# A minibinder against ribosomal protein eL22

The target is large ribosomal subunit protein eL22 from Carpediemonas membranifera, possibly one domain of it.

Target sequence: MSKATKFVVDCMQPIRDEIFEISDFHQYLIEHFKVGKNGKAGQLGDDVTIKMEKYSVIIVSKDAFAKRYLKYLAAKFLKKNDLRDYLRIVANAKNSYQLRYYSVDEETEEQE

Starting design: GWTRAEIREAVEFAKIFTLDSEPGEEEITEEEVSVEWELVDNGNALRLVATDIYGTWTFILRKLEEENTFFVRVTDPNGEVTEMTVKLDIEPD

The predicted pose of the binder on its target:
């Protein structure tokens, strides 16, 4: 079996700005990060663990493509919360993403 | 069969899946990813071809028993194949 890898989504900016609760993102992932139990290569079944920290969610998985699947789910979470136009998901390291504001609209909208 | 909602979500999945996965890569929007799809294997599978400035990704999706859950075979731009199971967040039409 391949060794499990830790994938992180760093949400510090939007969490400090109180745009959403980290627990809501964590719950969304729990509900949607499900995989079949068949023994196929790259299968994410019972070996996927989803943890929550103050500013981040952490996925522990043996499948290298779990990072891209995590990006899909993060994008859907943002879309369901009407945040897709304000936040983008940036690959800031080999095994992590960071939620960042789009640079074009940041200062103008915050002064509202 | 495959519903329009399922196909729409699979296309979105393919677009997001192919976008930026390496640090320092140029930002690519979903509009910069072209996805073509077709039903194959007598309608039992959905084939998607996603193309951007970094190359072409091919996806073959087959429905599993669990709702909104699919077996996915992904071929990356270098021809390397990986298989995985995903659950998609599908909104009904």

The 93-residue binder lays its first helix against target R68, K71, Y72 and K76, while its fifth strand runs past target F65 and Y69. At the edge, binder D89 and E91 meet target K80. All structures and binding effects here are computed, not measured. Each step is compared with the baseline, the best design so far.

## Step 1: P to E at position 23, K to M at position 87

Binder P23 rests on target N92 and A93, and K87 hydrogen-bonds through the backbone with target Y69. With both mutations, predicted binding is essentially unchanged, and the baseline stands. E23 forms a backbone bond with target A91, while M87 keeps the Y69 bond and adds packing on target H32 and K34. Added contacts need not mean added affinity.

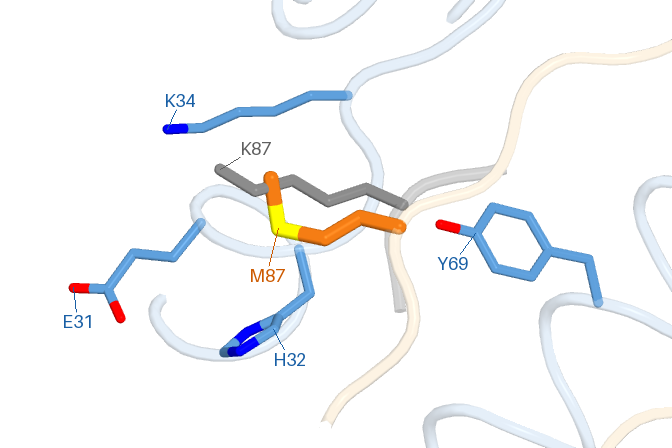
K to M at position 87 near target H32, K34 and Y69, with the old side chain gray, the new one orange and target residues blue. In every panel, a dashed line is a polar contact in that particular model; the text goes by what most predictions agree on, which may be fewer bonds.

## Step 2: E to A at position 9, F to L at position 13, D to N at position 20

Binder E9 hydrogen-bonds to target Y72 and pairs with K76, F13 packs on Y72, and D20 only grazes the target. Predicted affinity decreases sharply, and the set is discarded. L13 still touches Y72 and N20 gains a backbone bond with target K71, but A9 holds nothing. The missing carboxylate is a plausible cause, though not an isolated one.

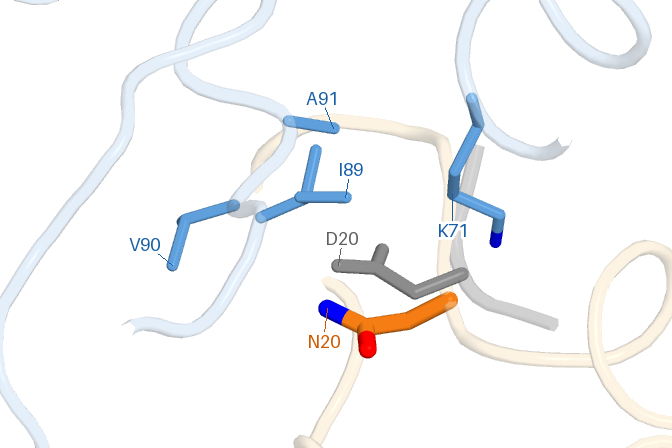
D to N at position 20, beside target K71 and A91.

## Step 3: F to H at position 13, L to K at position 88, E to T at position 91

Binder F13 and L88 both lean on target Y72, and E91 forms a salt bridge with target K80. The combination is predicted to be very harmful and is dropped. No reliable binding arrangement emerges, so new contacts cannot be read. Surrounding the tyrosine ring with more polar groups may remove its hydrophobic cover.

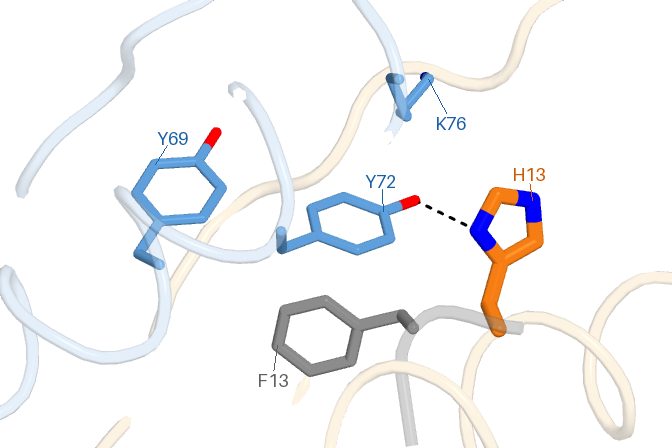
F to H at position 13, beside target Y69, Y72 and K76.

## Step 4: E to P at position 12, G to M at position 24, T to P at position 82

Binder E12 bridges target K76 and K79, G24 brushes target A91, and T82 lies on target F65. Predicted binding is weaker, so the baseline stays. None of the new residues keeps a steady contact. Besides the lost salt bridges, proline lacks a backbone NH and could disturb both helix and strand.

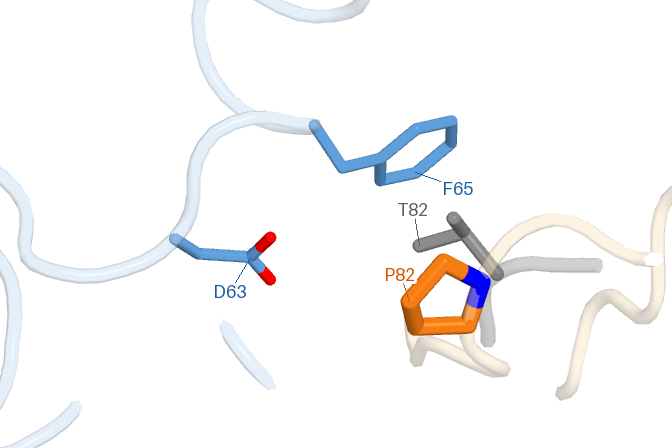
T to P at position 82, beside target D63 and F65.

## Step 5: E to W at position 9, D to F at position 89

Binder E9 engages target Y72 and K76, while D89 bonds with target Y28 and Y72, packs on H32 and K76, and pairs with K80. A large decrease in predicted affinity rules out the pair. The binder shifts, and neither aromatic residue finds a lasting partner. Bulk seems a poor substitute for negative charge beside these lysines.

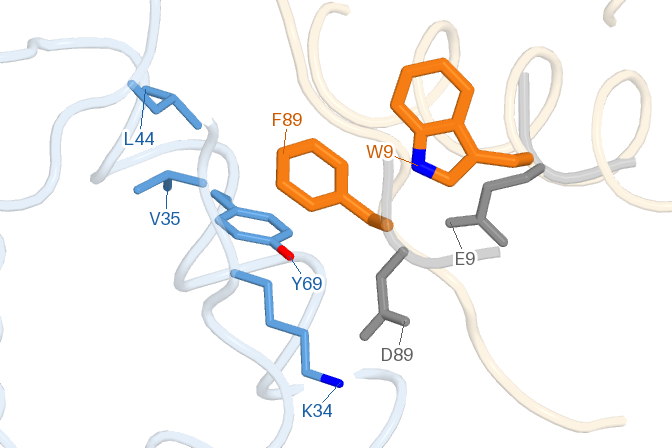
D to F at position 89 and E to W at position 9, with the old binder overlaid on the new pose near target K34, V35 and Y69.

## Step 6: E to Q at position 12, F to R at position 17

Binder E12 pairs with two target lysines, and F17 sits against target F65 and R68. Predicted binding is much weaker, and neither mutation is kept. In a shifted pose, Q12 loses both salt bridges and R17 only skims target K71. Both changes make the binder more positive, which probably suits this basic surface badly.

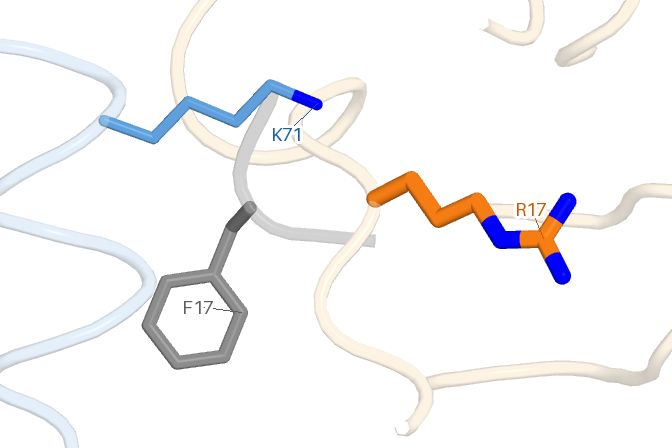
F to R at position 17 near target K71, with the old binder overlaid on the new pose.

## Step 7: T to V at position 18, E to Q at position 83, D to H at position 89

Binder T18 lightly touches target R68, E83 has no steady partner, and D89 links target Y28, H32, Y72, K76 and K80. These mutations are predicted to be harmful and are set aside. The binder moves, V18 and Q83 add nothing, and H89 retains only Y72 and K76. Histidine apparently cannot replace the carboxylate's links to Y28 and K80.

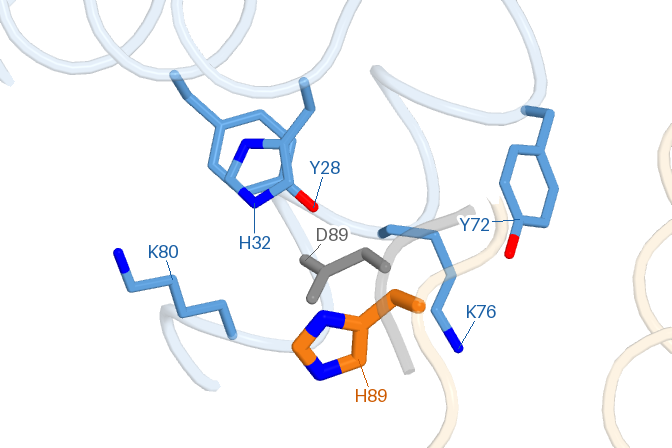
D to H at position 89, among target Y28, H32, Y72, K76 and K80.

## Step 8: I to N at position 16, L to H at position 19

Binder I16 packs on target K71, Y72 and A75, and both it and L19 make backbone bonds with K71. The pair is predicted to be harmless, though it does not displace the baseline. N16 keeps only Y72, and H19 hardly reaches the target. Binder D20, however, now engages target K71 and Y97, perhaps compensating.

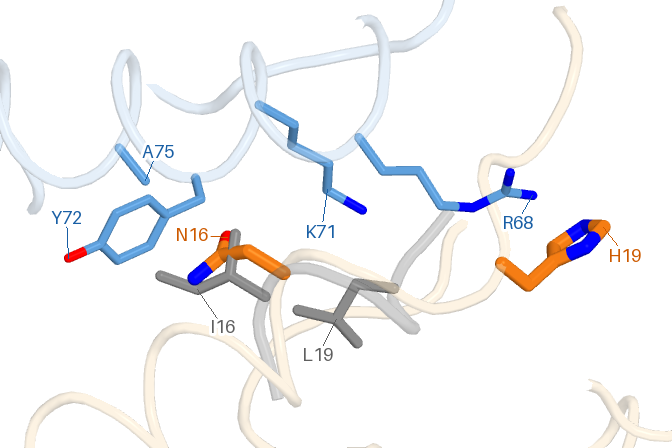
I to N at position 16 and L to H at position 19, near target R68, K71, Y72 and A75.

## Step 9: L to Q at position 64, K to Q at position 87

Binder L64 has no steady target contact, and K87 has its backbone bond with target Y69. Predicted affinity increases, making this the new baseline. Q64 just reaches target G39. Q87 keeps Y69, packs on target K34 and pairs backbones with it, while binder T85 bonds to the backbone of target G36 and G39. Strand-like pairing with this loop likely helps. Removing the positive charge is probably not the whole story, since methionine brought no gain in step 1.

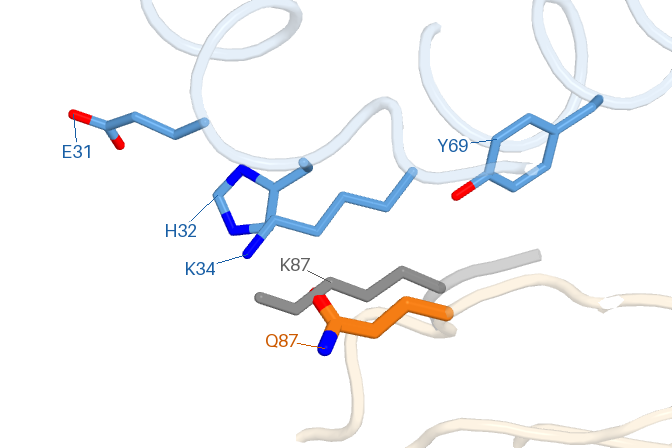
K to Q at position 87, beside target H32, K34 and Y69.

## Step 10: E to D at position 31, D to N at position 89

Binder E31 holds no target residue, whereas D89 keeps its network, including target Y28 and K80. Predicted binding is weaker, and the baseline is retained. D31 remains unengaged. N89 preserves contacts with target Y28, Y72 and K76 but loses H32 and the K80 salt bridge. Because asparagine is so similar in shape, the charge itself probably matters.

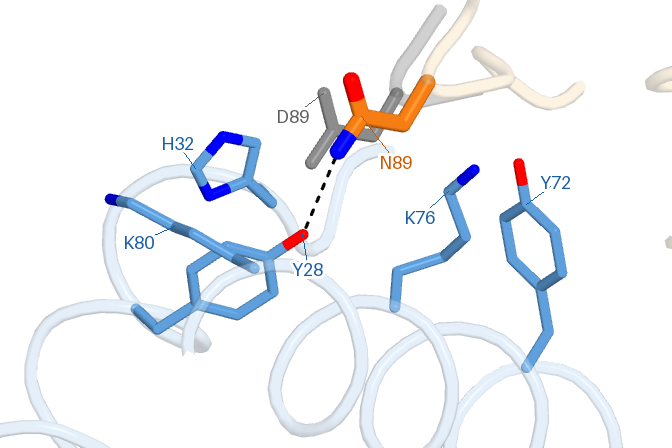
D to N at position 89, among target Y28, H32, Y72, K76 and K80.

## Step 11: T to W at position 18, D to E at position 20

Binder T18 grazes target R68, and in this baseline D20 pairs with R68 and hydrogen-bonds to target Y97. Predicted affinity decreases, so both are left behind. W18 packs on R68, and E20 adds target K67 and A91, while binder W57 loses R68. The new tryptophan may compete with W57, but the contacts do not clearly explain the result.

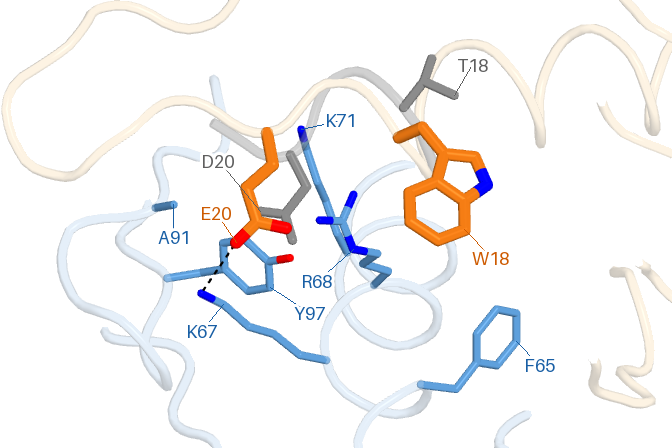
D to E at position 20 and T to W at position 18, near target K67, R68, A91 and Y97.

## Step 12: D to S at position 20, E to Q at position 31

Binder D20 contacts target R68 and Y97, while E31 has no partner. Predicted binding holds level, and the baseline remains. S20 largely lets go and Q31 stays free, but binder S21 takes over Y97 and L19 makes a backbone bond with R68. The loop seems able to redistribute its contacts.

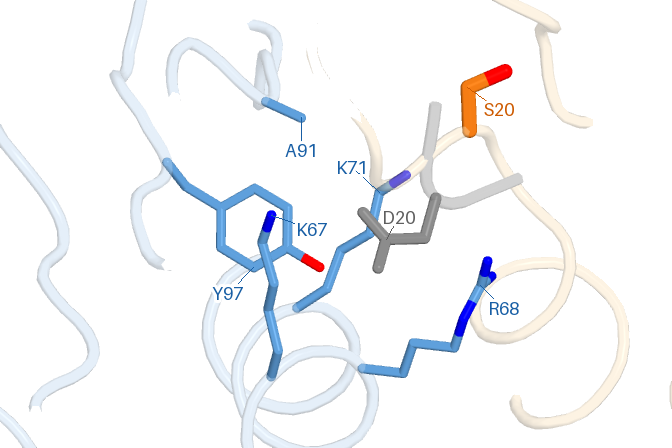
D to S at position 20, near target R68, K71, A91 and Y97.

## Step 13: E to S at position 31, M to A at position 84

Binder E31 lacks steady contacts, and M84 packs on target F65. Together the mutations are predicted to be helpful, and both enter the baseline. S31 makes no lasting contact. A84 still touches F65, now joined by binder V72 and V74. The smaller side chain plausibly lets the target ring settle against the binder's sheet.

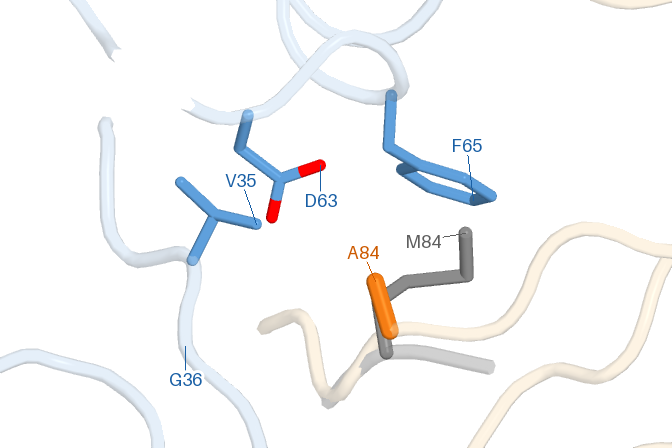
M to A at position 84, near target V35, G36 and F65.

## Step 14: D to P at position 20, E to M at position 25, T to S at position 82

Binder D20 now only brushes target K71, E25 has no partner, and T82 rests on target F65. Predicted binding is stronger, and all three are carried forward. The new side chains touch little, but binder I16, L19 and S21 gain backbone bonds with target K71, R68 and K67, respectively. Proline may hold the loop in a suitable shape, although its effect is not isolated.

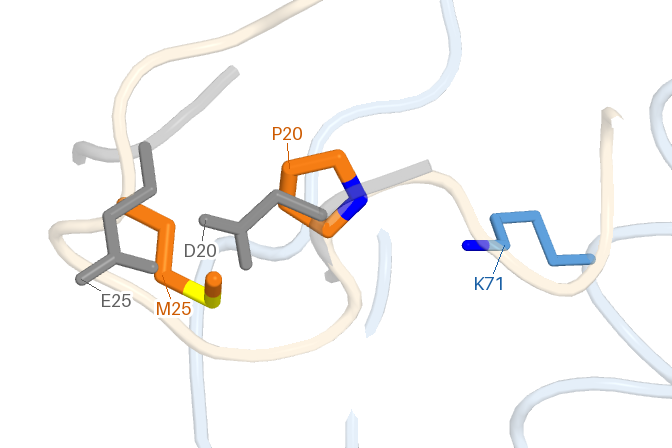
D to P at position 20 and E to M at position 25, with target K71.

## Step 15: F to Y at position 17, E to D at position 27

Binder F17 contacts target F65 and R68, and E27 packs and pairs with target R88. Predicted affinity barely moves, leaving the baseline in place. Y17 reproduces the phenylalanine's contacts, and D27 keeps the salt bridge without the packing. These conservative changes appear to preserve the relevant chemistry.

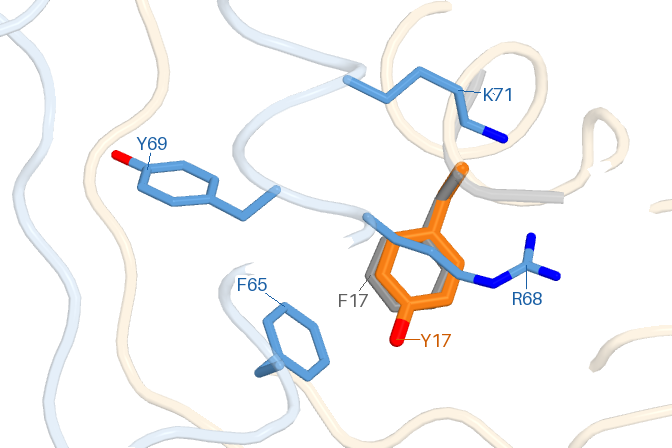
F to Y at position 17, beside target F65 and R68.

## Step 16: F to V at position 17, S to D at position 21

Binder F17 lies on target F65 and R68, while S21 contacts target K67, R68, K71 and Y97. This pair is predicted to be harmless but is not adopted. V17 keeps both partners, suggesting that an aromatic ring is optional. D21 adds salt bridges to all three basic residues, whose benefit may be offset by the cost of shedding water or by the smaller residue at 17.

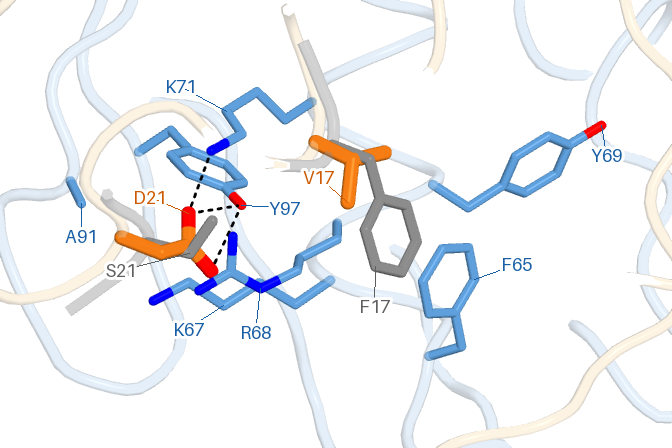
S to D at position 21 and F to V at position 17, near target F65, K67, R68, K71 and Y97.

## The resulting design

The best design comes from step 14 and combines the mutations of steps 9, 13 and 14. Its predicted binding is much stronger than that of the starting design, and its interface is modelled with confidence.

Final design: GWTRAEIREAVEFAKIFTLPSEPGMEEITESEVSVEWELVDNGNALRLVATDIYGTWTFILRKQEEENTFFVRVTDPNGEVSEATVQLDIEPD

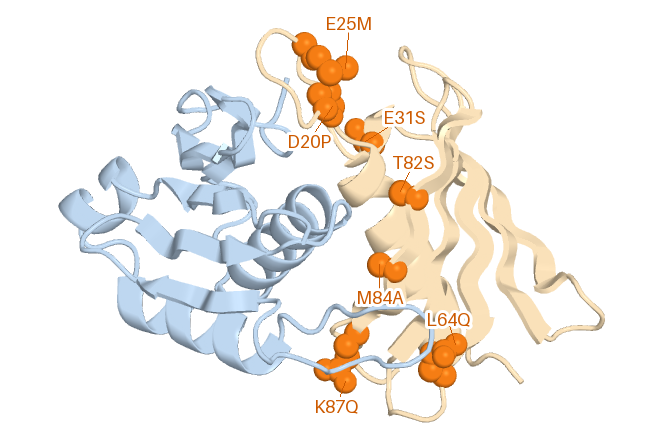
The final complex, with the target pale blue, the binder pale orange and the changed side chains as orange spheres.

## What this target wants

The predictions favor acidic residues at binder positions 9, 12 and 89, facing target K76, K79 and K80. Every replacement there accompanies weaker predicted binding, though always alongside other mutations.

They also favor hydrophobic cover for two target rings: binder F13 and L88 on Y72, and a residue such as phenylalanine, tyrosine or valine at 17 on F65. A small residue at 84 appears to admit F65 to the sheet. Backbone hydrogen bonds complete the interface, with binder T85 and Q87 meeting the target loop from K34 to G39, and the loop around binder P20 meeting target K67, R68 and K71.

The modelled results argue against positive charge at 17 or 88, proline at 12 or 82, and tryptophan at 18. Extra salt bridges from positions 20 and 21 bring no predicted gain in the combinations tried.